Redesigning a minibinder against ribosomal protein uL22, one mutation at a time

The target is the bacterial large ribosomal subunit protein uL22, and the binder is a 77-residue minibinder.

Target sequence: MEAKAKFTYIRQSPRKLRLVVDLVRGKGVQEALDCLKFQRKVGAVDVSKLIRSAVANALQKGGARADRLFVKTIMVDQAAIMKRFMPRAKGSASSIQKKLSHMTVVLDERI

Starting binder sequence: PPIELYTAKELKGMSKKFLLDRMGRLVVAKKNGELDKKDAVDQFKMTFQAIEIKDADEPDEEDNFLIIKYLLQFANQ

Predicted starting complex, target first:
């Protein structure tokens, strides 16, 4: 039994989020959420909420116990984002492009 | 003590504090058999959905971990 969640256009860079998701990949849901609780990184909150949403989806399907759920797959993709001015406003605008992320988690049940 | 059943629309109109307290009460109600299992799951899901809307607008770290605690407690029953 699999339960999934996806968050789109997260205002954290893919690189920063990947550091956090690597900490939880393959862990049981309780262990993963406990680990994220003690992280000081902003991306840890986003990942914890993603897992939170996937657990809630597992409840809707019925029969799943949280103590059997683990993070089977968790992925971070770069969302396409462009912060460019019209050429005539060039030089007077912020040149900083903000990379956004999509995250997908798949939970599965251990035997 | 019976726990009141609400519609999804009614729950969306309630405060975040009320909804968080309700999640905790639903965990206890399911544990004690005070609600039919289907009603408990439905009410918990609707309450969680209402909280997610409010939490997106006004995020709070303590609320996040409280929600997680109730989710895991509910799911392990």
């Amino acid at each position: 039994m699999e339960a999934k969640a996806k968050f789109t256009y997260i205002r954290q860079s893919p690189r920063k989020l990947r550091l956090v998701v690597d900490l939880v990949r393959g862990k049981g849901v309780q262990e993963a959420l406990d680990c994220l609780k003690f992280q000081r990184k902003v991306g840890a909150v986003d990942v914890s909420k993603l897992i939170r949403s996937a657990v809630a989806n597992a409840l809707q399907k019925g029969g799943a116990r949280a103590d059997r759920l683990f993070v089977k797959t968790i992925m971070v993709d770069q969302a396409a984002i462009m912060k460019r001015f019209m050429p005539r406003a060039k030089g007077s605008a912020s040149s900083i492009q903000k990379k956004l992320s999509h995250m997908t988690v798949v939970l599965d049940e251990r035997i | 003590p019976p726990i009141e059943l609400y519609t999804a629309k009614e729950l969306k109109g309630m405060s975040k504090k009320f909804l968080l307290d309700r999640m905790g009460r639903l965990v206890v109600a399911k544990k004690n058999g005070e609600l039919d299992k289907k009603d408990a799951v439905d009410q918990f899901k609707m309450t969680f959905q209402a909280i997610e809307i409010k939490d997106a607008d006004e995020p709070d770290e303590e609320d996040n971990f409280l929600i997680i605690k109730y989710l895991l407690q509910f799911a392990n029953q």

Every structure and every outcome below is a structure prediction model's opinion of the interface; nothing here was measured in a lab.

What does one extra methylene do at the edge of the interface? Val41, on the binder's helix 3, only grazes the target's Leu59 in the starting design, which serves as the first current lead. The mutation V41I keeps the side chain greasy and branched but makes it slightly larger.

The change is predicted to be tolerated, with affinity about level, and the current lead stays as it is. Ile41 has no steady contact with the target. Since Val41 had so little contact to lose, a neutral result is unsurprising.

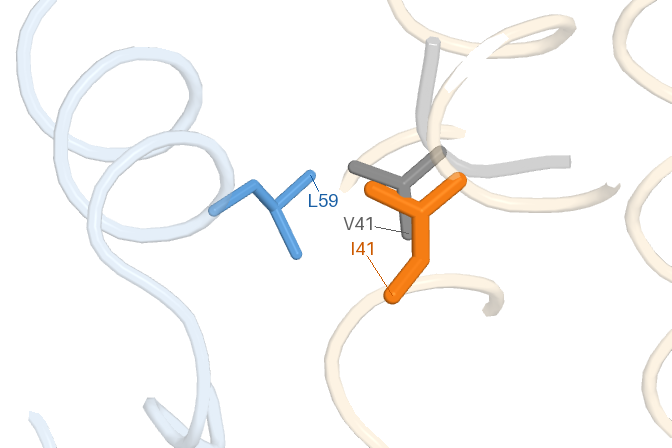
Close-up of V41I, with the old side chain in gray, the new one in orange and the target's Leu59 in blue. The close-ups each come from a single predicted structure, whose polar contacts are dashed; the text follows the consensus of the predictions, so the two can differ.

Can a charged residue stand in for an aromatic one? Phe44, also on helix 3, rests against the target's Leu59. F44D replaces that large hydrophobic ring with a short, negatively charged side chain.

This variant is computed to be highly unfavorable, so the current lead is kept. The model no longer finds a binding arrangement it trusts, which leaves no new contacts to read. The likely reason is that Asp44 offers Leu59 a charge where it had a hydrophobic partner.

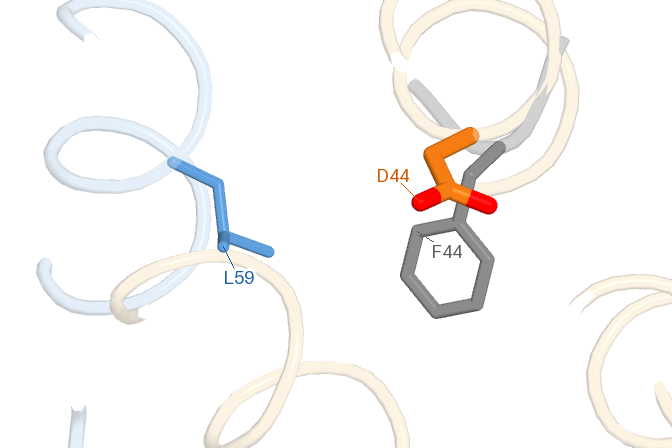
Close-up of F44D, laid onto the earlier design's pose, beside the target's Leu59.

How much room is there around Ala75? This small residue on the binder's helix 4 packs against the target's Leu59 and Ala66. A75E puts a longer, negatively charged side chain in its place.

Predicted affinity falls steeply, and the current lead does not change. The model loses confidence in how the two proteins fit together. Glu75 is both bulkier and charged, and either property could plausibly upset a contact with two small or greasy target residues; this variant can't separate them.

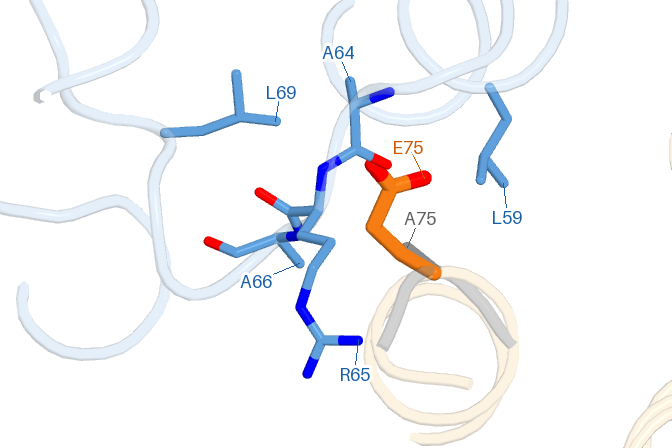
Close-up of A75E, laid onto the earlier design's pose, with the target's Leu59, Ala64, Arg65, Ala66 and Leu69.

If an acid is useful, is a longer acid just as useful? Asp55 on helix 3 forms salt bridges with two of the target's basic residues, Lys49 and Arg52. D55E preserves the negative charge and lengthens the side chain by one carbon.

The mutation is predicted to be damaging, though not drastically so, and the current lead remains. Glu55 keeps its salt bridge with Arg52 but not the one with Lys49, and elsewhere the binder's Leu72 stops packing on the target's Leu33. With the charge unchanged, side-chain length is the probable culprit.

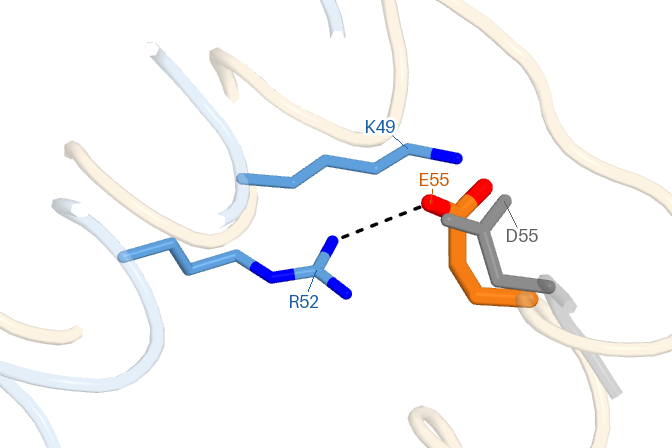
Close-up of D55E with the target's Lys49 and Arg52.

Would a long, flexible, positively charged side chain work in place of Leu71? On helix 4, this leucine packs on the target's Arg52 and Ala56. The mutation is L71K.

It is computed to be strongly unfavorable, and the current lead carries on unchanged. No dependable placement of the binder emerges. A plausible reason is charge: Lys71 would bring a positive group toward Arg52, which is positive too, while giving up a purely hydrophobic side chain.

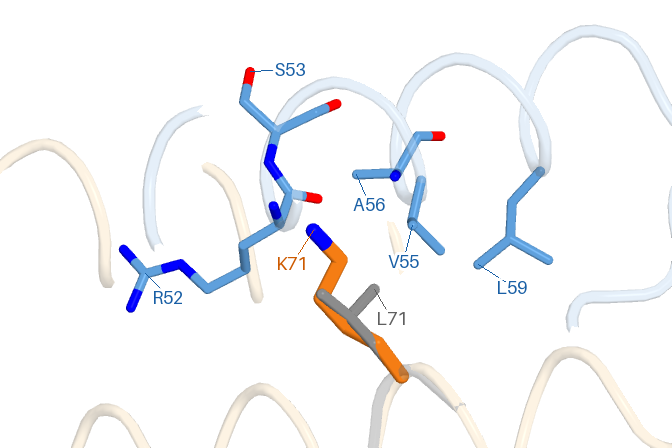
Close-up of L71K, laid onto the earlier design's pose, with the target's Arg52, Ser53, Val55, Ala56 and Leu59.

Does a bigger hydrophobic residue grip better? Leu72, the next residue along helix 4, packs on the target's Leu33. L72F swaps it for a larger aromatic side chain.

Despite what one might hope, predicted affinity falls, and the variant is not carried forward. Phe72 actually touches more of the target, reaching Val29, Gln30, Leu33 and Ala66, while the binder's Ala75 loses its packing on Ala66. The larger ring may be crowding its neighbor, a reminder that more contacts at one position need not mean a better interface.

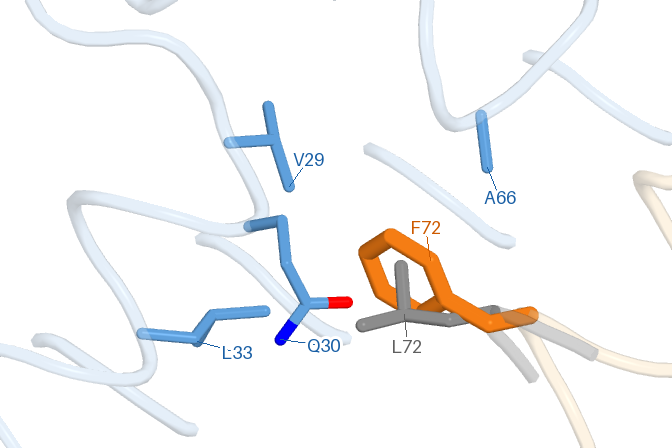
Close-up of L72F with the target's Val29, Gln30, Leu33 and Ala66.

And what if Leu72 is trimmed away instead? L72G removes the whole side chain that packs on the target's Leu33, leaving only backbone at this point in the helix.

The effect is predicted to be severely damaging, and the current lead holds. The model gives no trustworthy binding pose. Glycine has no side chain to offer Leu33, and it also tends to loosen helices, so lost packing and lost rigidity are both reasonable suspects.

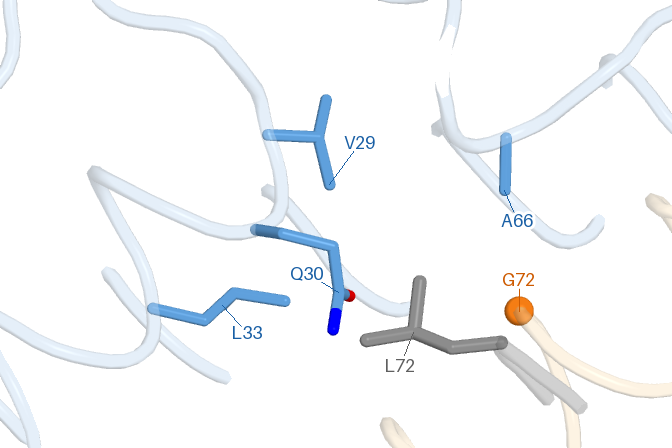
Close-up of L72G with the target's Val29, Gln30, Leu33 and Ala66.

Back at position 71, could an aromatic ring replace the leucine that packs on the target's Arg52 and Ala56? L71F stays hydrophobic but adds bulk.

Predicted affinity drops sharply, and the current lead is retained. Once more, the model can't settle on a believable complex. Because Phe71 is uncharged, charge can't be the explanation here; its larger size and different shape are the likelier problem.

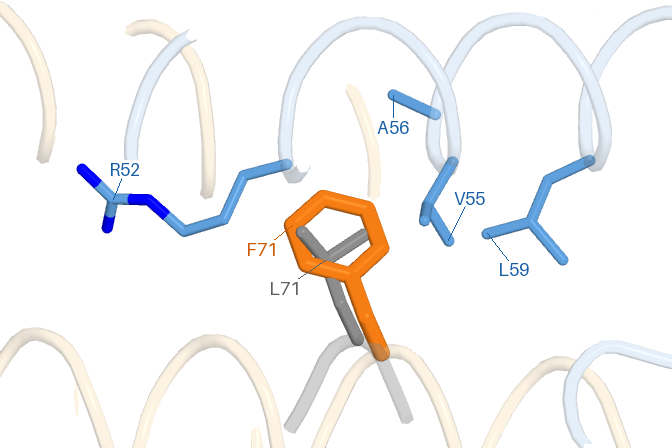
Close-up of L71F with the target's Arg52, Val55, Ala56 and Leu59.

What about exchanging an aromatic residue for a lysine when the target residue it touches is itself a lysine? Phe65, on helix 4, packs on the target's Lys37. The mutation is F65K.

This one is predicted to be advantageous, and the variant becomes the current lead. Lys65 still packs on Lys37. Around it, Val41 now packs on Leu59, Leu71 on Val55, and Ala75 gains a backbone-to-backbone hydrogen bond with Ala66 while giving up its packing on Leu59. Two like charges side by side would not suggest a gain, so the direct contact doesn't explain the result; the shifts elsewhere may contribute.

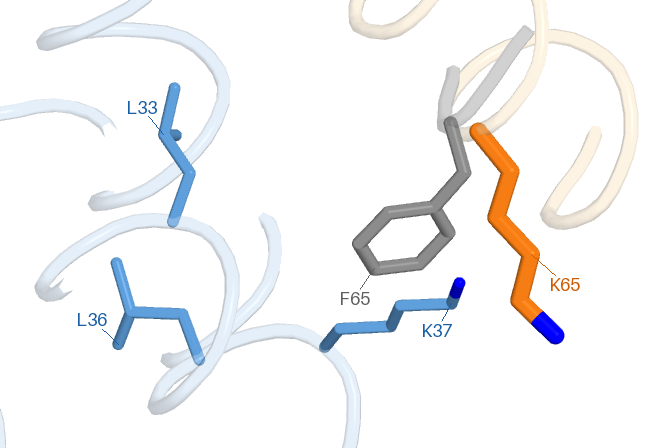
Close-up of F65K with the target's Leu33, Leu36 and Lys37.

Does the sign of the charge matter at position 52? In the current lead, Glu52 on helix 3 makes only slight contact with the target's Arg52 and Ser53. E52K reverses its charge.

The swap is computed to be unfavorable, and the current lead stays. Lys52 does form a hydrogen bond to Ser53, and two neighbors pick up contacts: Val41 packs on Gln60 and Lys45 hydrogen-bonds to Asn57. Against that, the binder's Asp55 loses its salt bridge with Arg52, and Asn64 loses its hydrogen bond to Ser48 and its packing on Lys49. A positive side chain near the target's basic Arg52 is probably a poor electrostatic match.

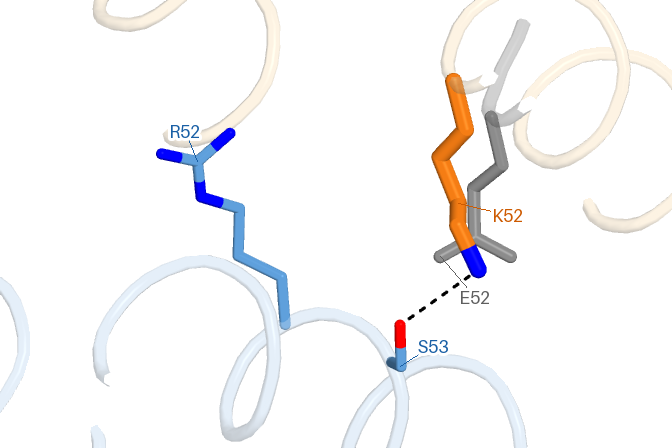
Close-up of E52K with the target's Arg52 and Ser53.

Does the new background make Ala75 more forgiving? In the current lead it packs on the target's Ala66 and shares a backbone-to-backbone hydrogen bond with it. A75E is tried again, this time alongside Lys65.

The answer matches the earlier one: a large predicted loss, with the current lead untouched. The model again has no confidence in any pose. A long, charged side chain seems as unsuited to this spot as before.

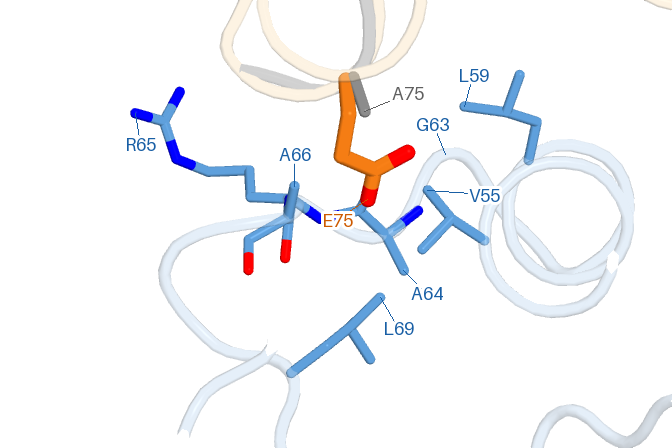
Close-up of A75E in the newer background, laid onto the earlier design's pose, with the target's Val55, Leu59, Gly63, Ala64, Arg65, Ala66 and Leu69.

Can a neutral polar residue be turned into an acid where the target is basic? Asn64 on helix 4 hydrogen-bonds to the target's Ser48 and Arg52 and packs on Lys49. N64D keeps nearly the same size and adds a negative charge.

The mutation is predicted to be tolerated, neither a clear gain nor a clear loss, so the current lead is kept. Asp64 forms a salt bridge with Arg52. Val41 also packs on Gln60 and Lys45 hydrogen-bonds to Asn57, but the binder's Asp55 loses its own salt bridge with Arg52 and Ile67 its packing there. One acid may simply be taking over from another.

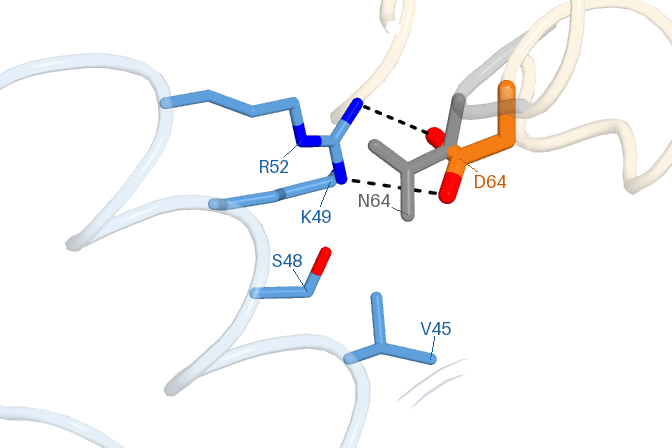
Close-up of N64D with the target's Val45, Ser48, Lys49 and Arg52.

Is a hydrophobic residue the best choice between a leucine and two basic residues? Ile68 on helix 4 packs on the target's Leu33 and Arg52, with Lys37 nearby. I68E introduces a longer, negatively charged side chain.

Predicted affinity rises, and the variant takes over as the current lead. Glu68 keeps the packing on Leu33 and Arg52 and adds salt bridges with Lys37 and Arg52. Lys45 and Val41 gain contacts with Asn57 and Gln60 respectively, while Asp55 loses its salt bridge with Arg52 and Asn64 its contacts with Ser48 and Lys49. The opposite charges offer a natural reason for the gain.

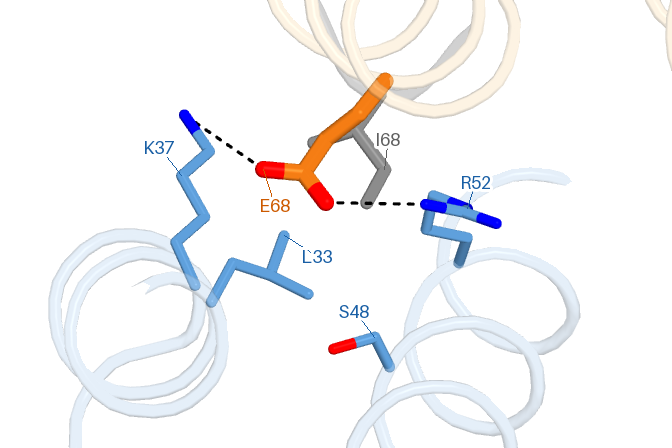
Close-up of I68E with the target's Leu33, Lys37, Ser48 and Arg52.

Can a residue that doesn't touch the target matter? Ile51 on helix 3 has no steady contact with uL22. I51A cuts it down to a small methyl group.

The mutation is computed to be favorable, and the variant becomes the current lead. Ala51 makes no steady contact either, and the only listed change is a loss: the binder's Phe48 no longer packs on Ser53. The contacts don't explain this improvement.

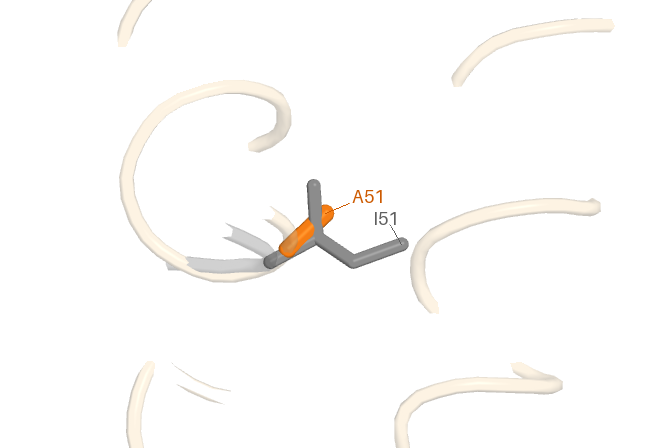
Close-up of I51A, where no target residue is close enough to be drawn.

Does position 74 need an aromatic ring? Phe74, near the end of helix 4, packs on the target's Leu59. F74L retains the hydrophobic character in a smaller side chain.

Predicted affinity is essentially unchanged, and the current lead stands. Leu74 makes only faint contact with Leu59, but neighboring Ala75 now packs there, which may make up for the loss.

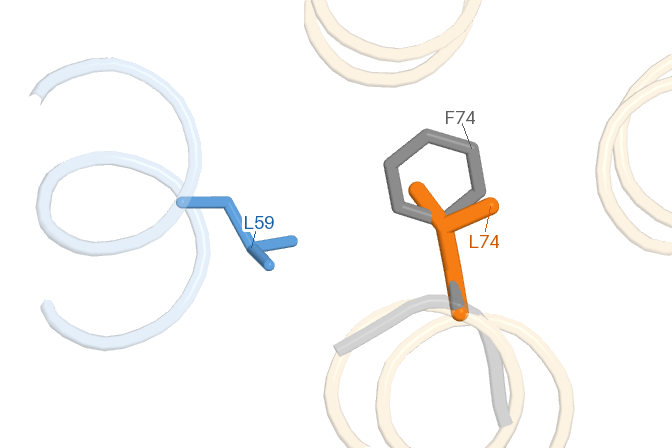
Close-up of F74L with the target's Leu59.

Does the hydrogen bond at position 42 depend on a charge? Asp42 on helix 3 bonds to the target's Gln60. D42N removes the negative charge at almost no cost in size.

The variant is predicted to perform about as well as the current lead, which is therefore kept. Asn42 also hydrogen-bonds to Gln60, while Glu68 ends up near the target's Asp34, a like charge. Gln60 is neutral, so it plausibly accepts either partner.

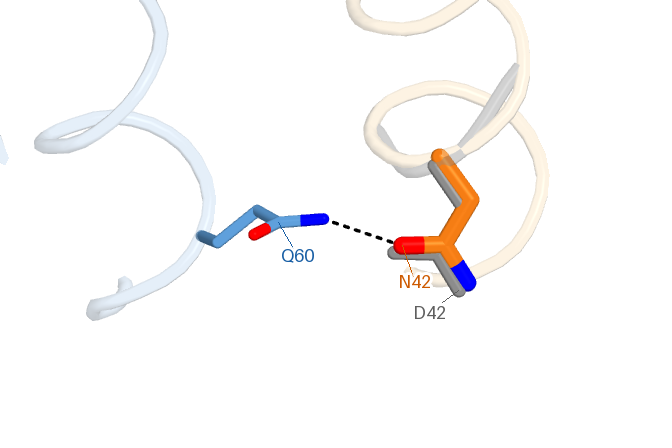
Close-up of D42N with the target's Gln60.

The overall best design is thus the lead that carries F65K + I68E + I51A, and its predicted affinity is far better than the starting design's.

Final binder sequence: PPIELYTAKELKGMSKKFLLDRMGRLVVAKKNGELDKKDAVDQFKMTFQAAEIKDADEPDEEDNKLIEKYLLQFANQ

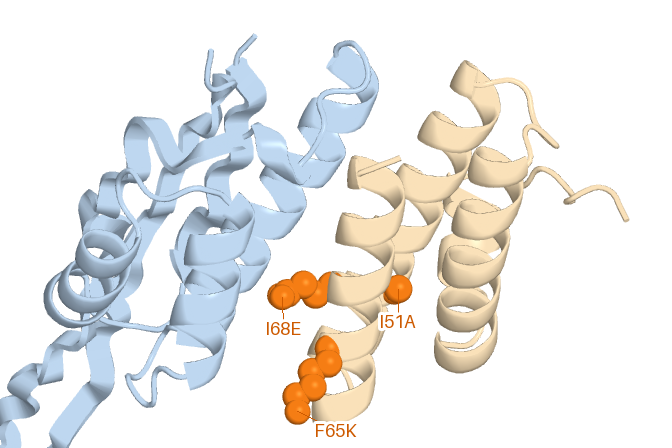
The whole final complex, with the target in pale blue, the binder in pale orange and the side chains that differ from the start as orange spheres.

What does this target want from a binder? The predictions favor a hydrophobic core flanked by acids. Leu71 and Leu72 carry much of that core, against the target's Arg52, Val55 and Ala56 and its Leu33. Leucine is favored at both: phenylalanine scores worse at each, as do lysine at 71 and glycine at 72. Phe44 should not become an acid, while position 74 accepts phenylalanine or leucine beside Leu59. Ala75 is best left small and uncharged, since glutamate fails there in two backgrounds.

Around the basic patch of Lys37, Lys49 and Arg52, negative charge is favored, but placement counts. Glutamate suits position 68, aspartate is preferred to glutamate at 55, and position 52 favors glutamate over lysine. Position 64 takes asparagine or aspartate equally well, and 42 can use either to reach Gln60. Position 41 tolerates valine or isoleucine.

Two preferences come with less understanding: lysine over phenylalanine at 65, and alanine over isoleucine at 51. The things to avoid are extra bulk in the leucine core, a charge against Leu59 or Ala66, and positive side chains facing Arg52.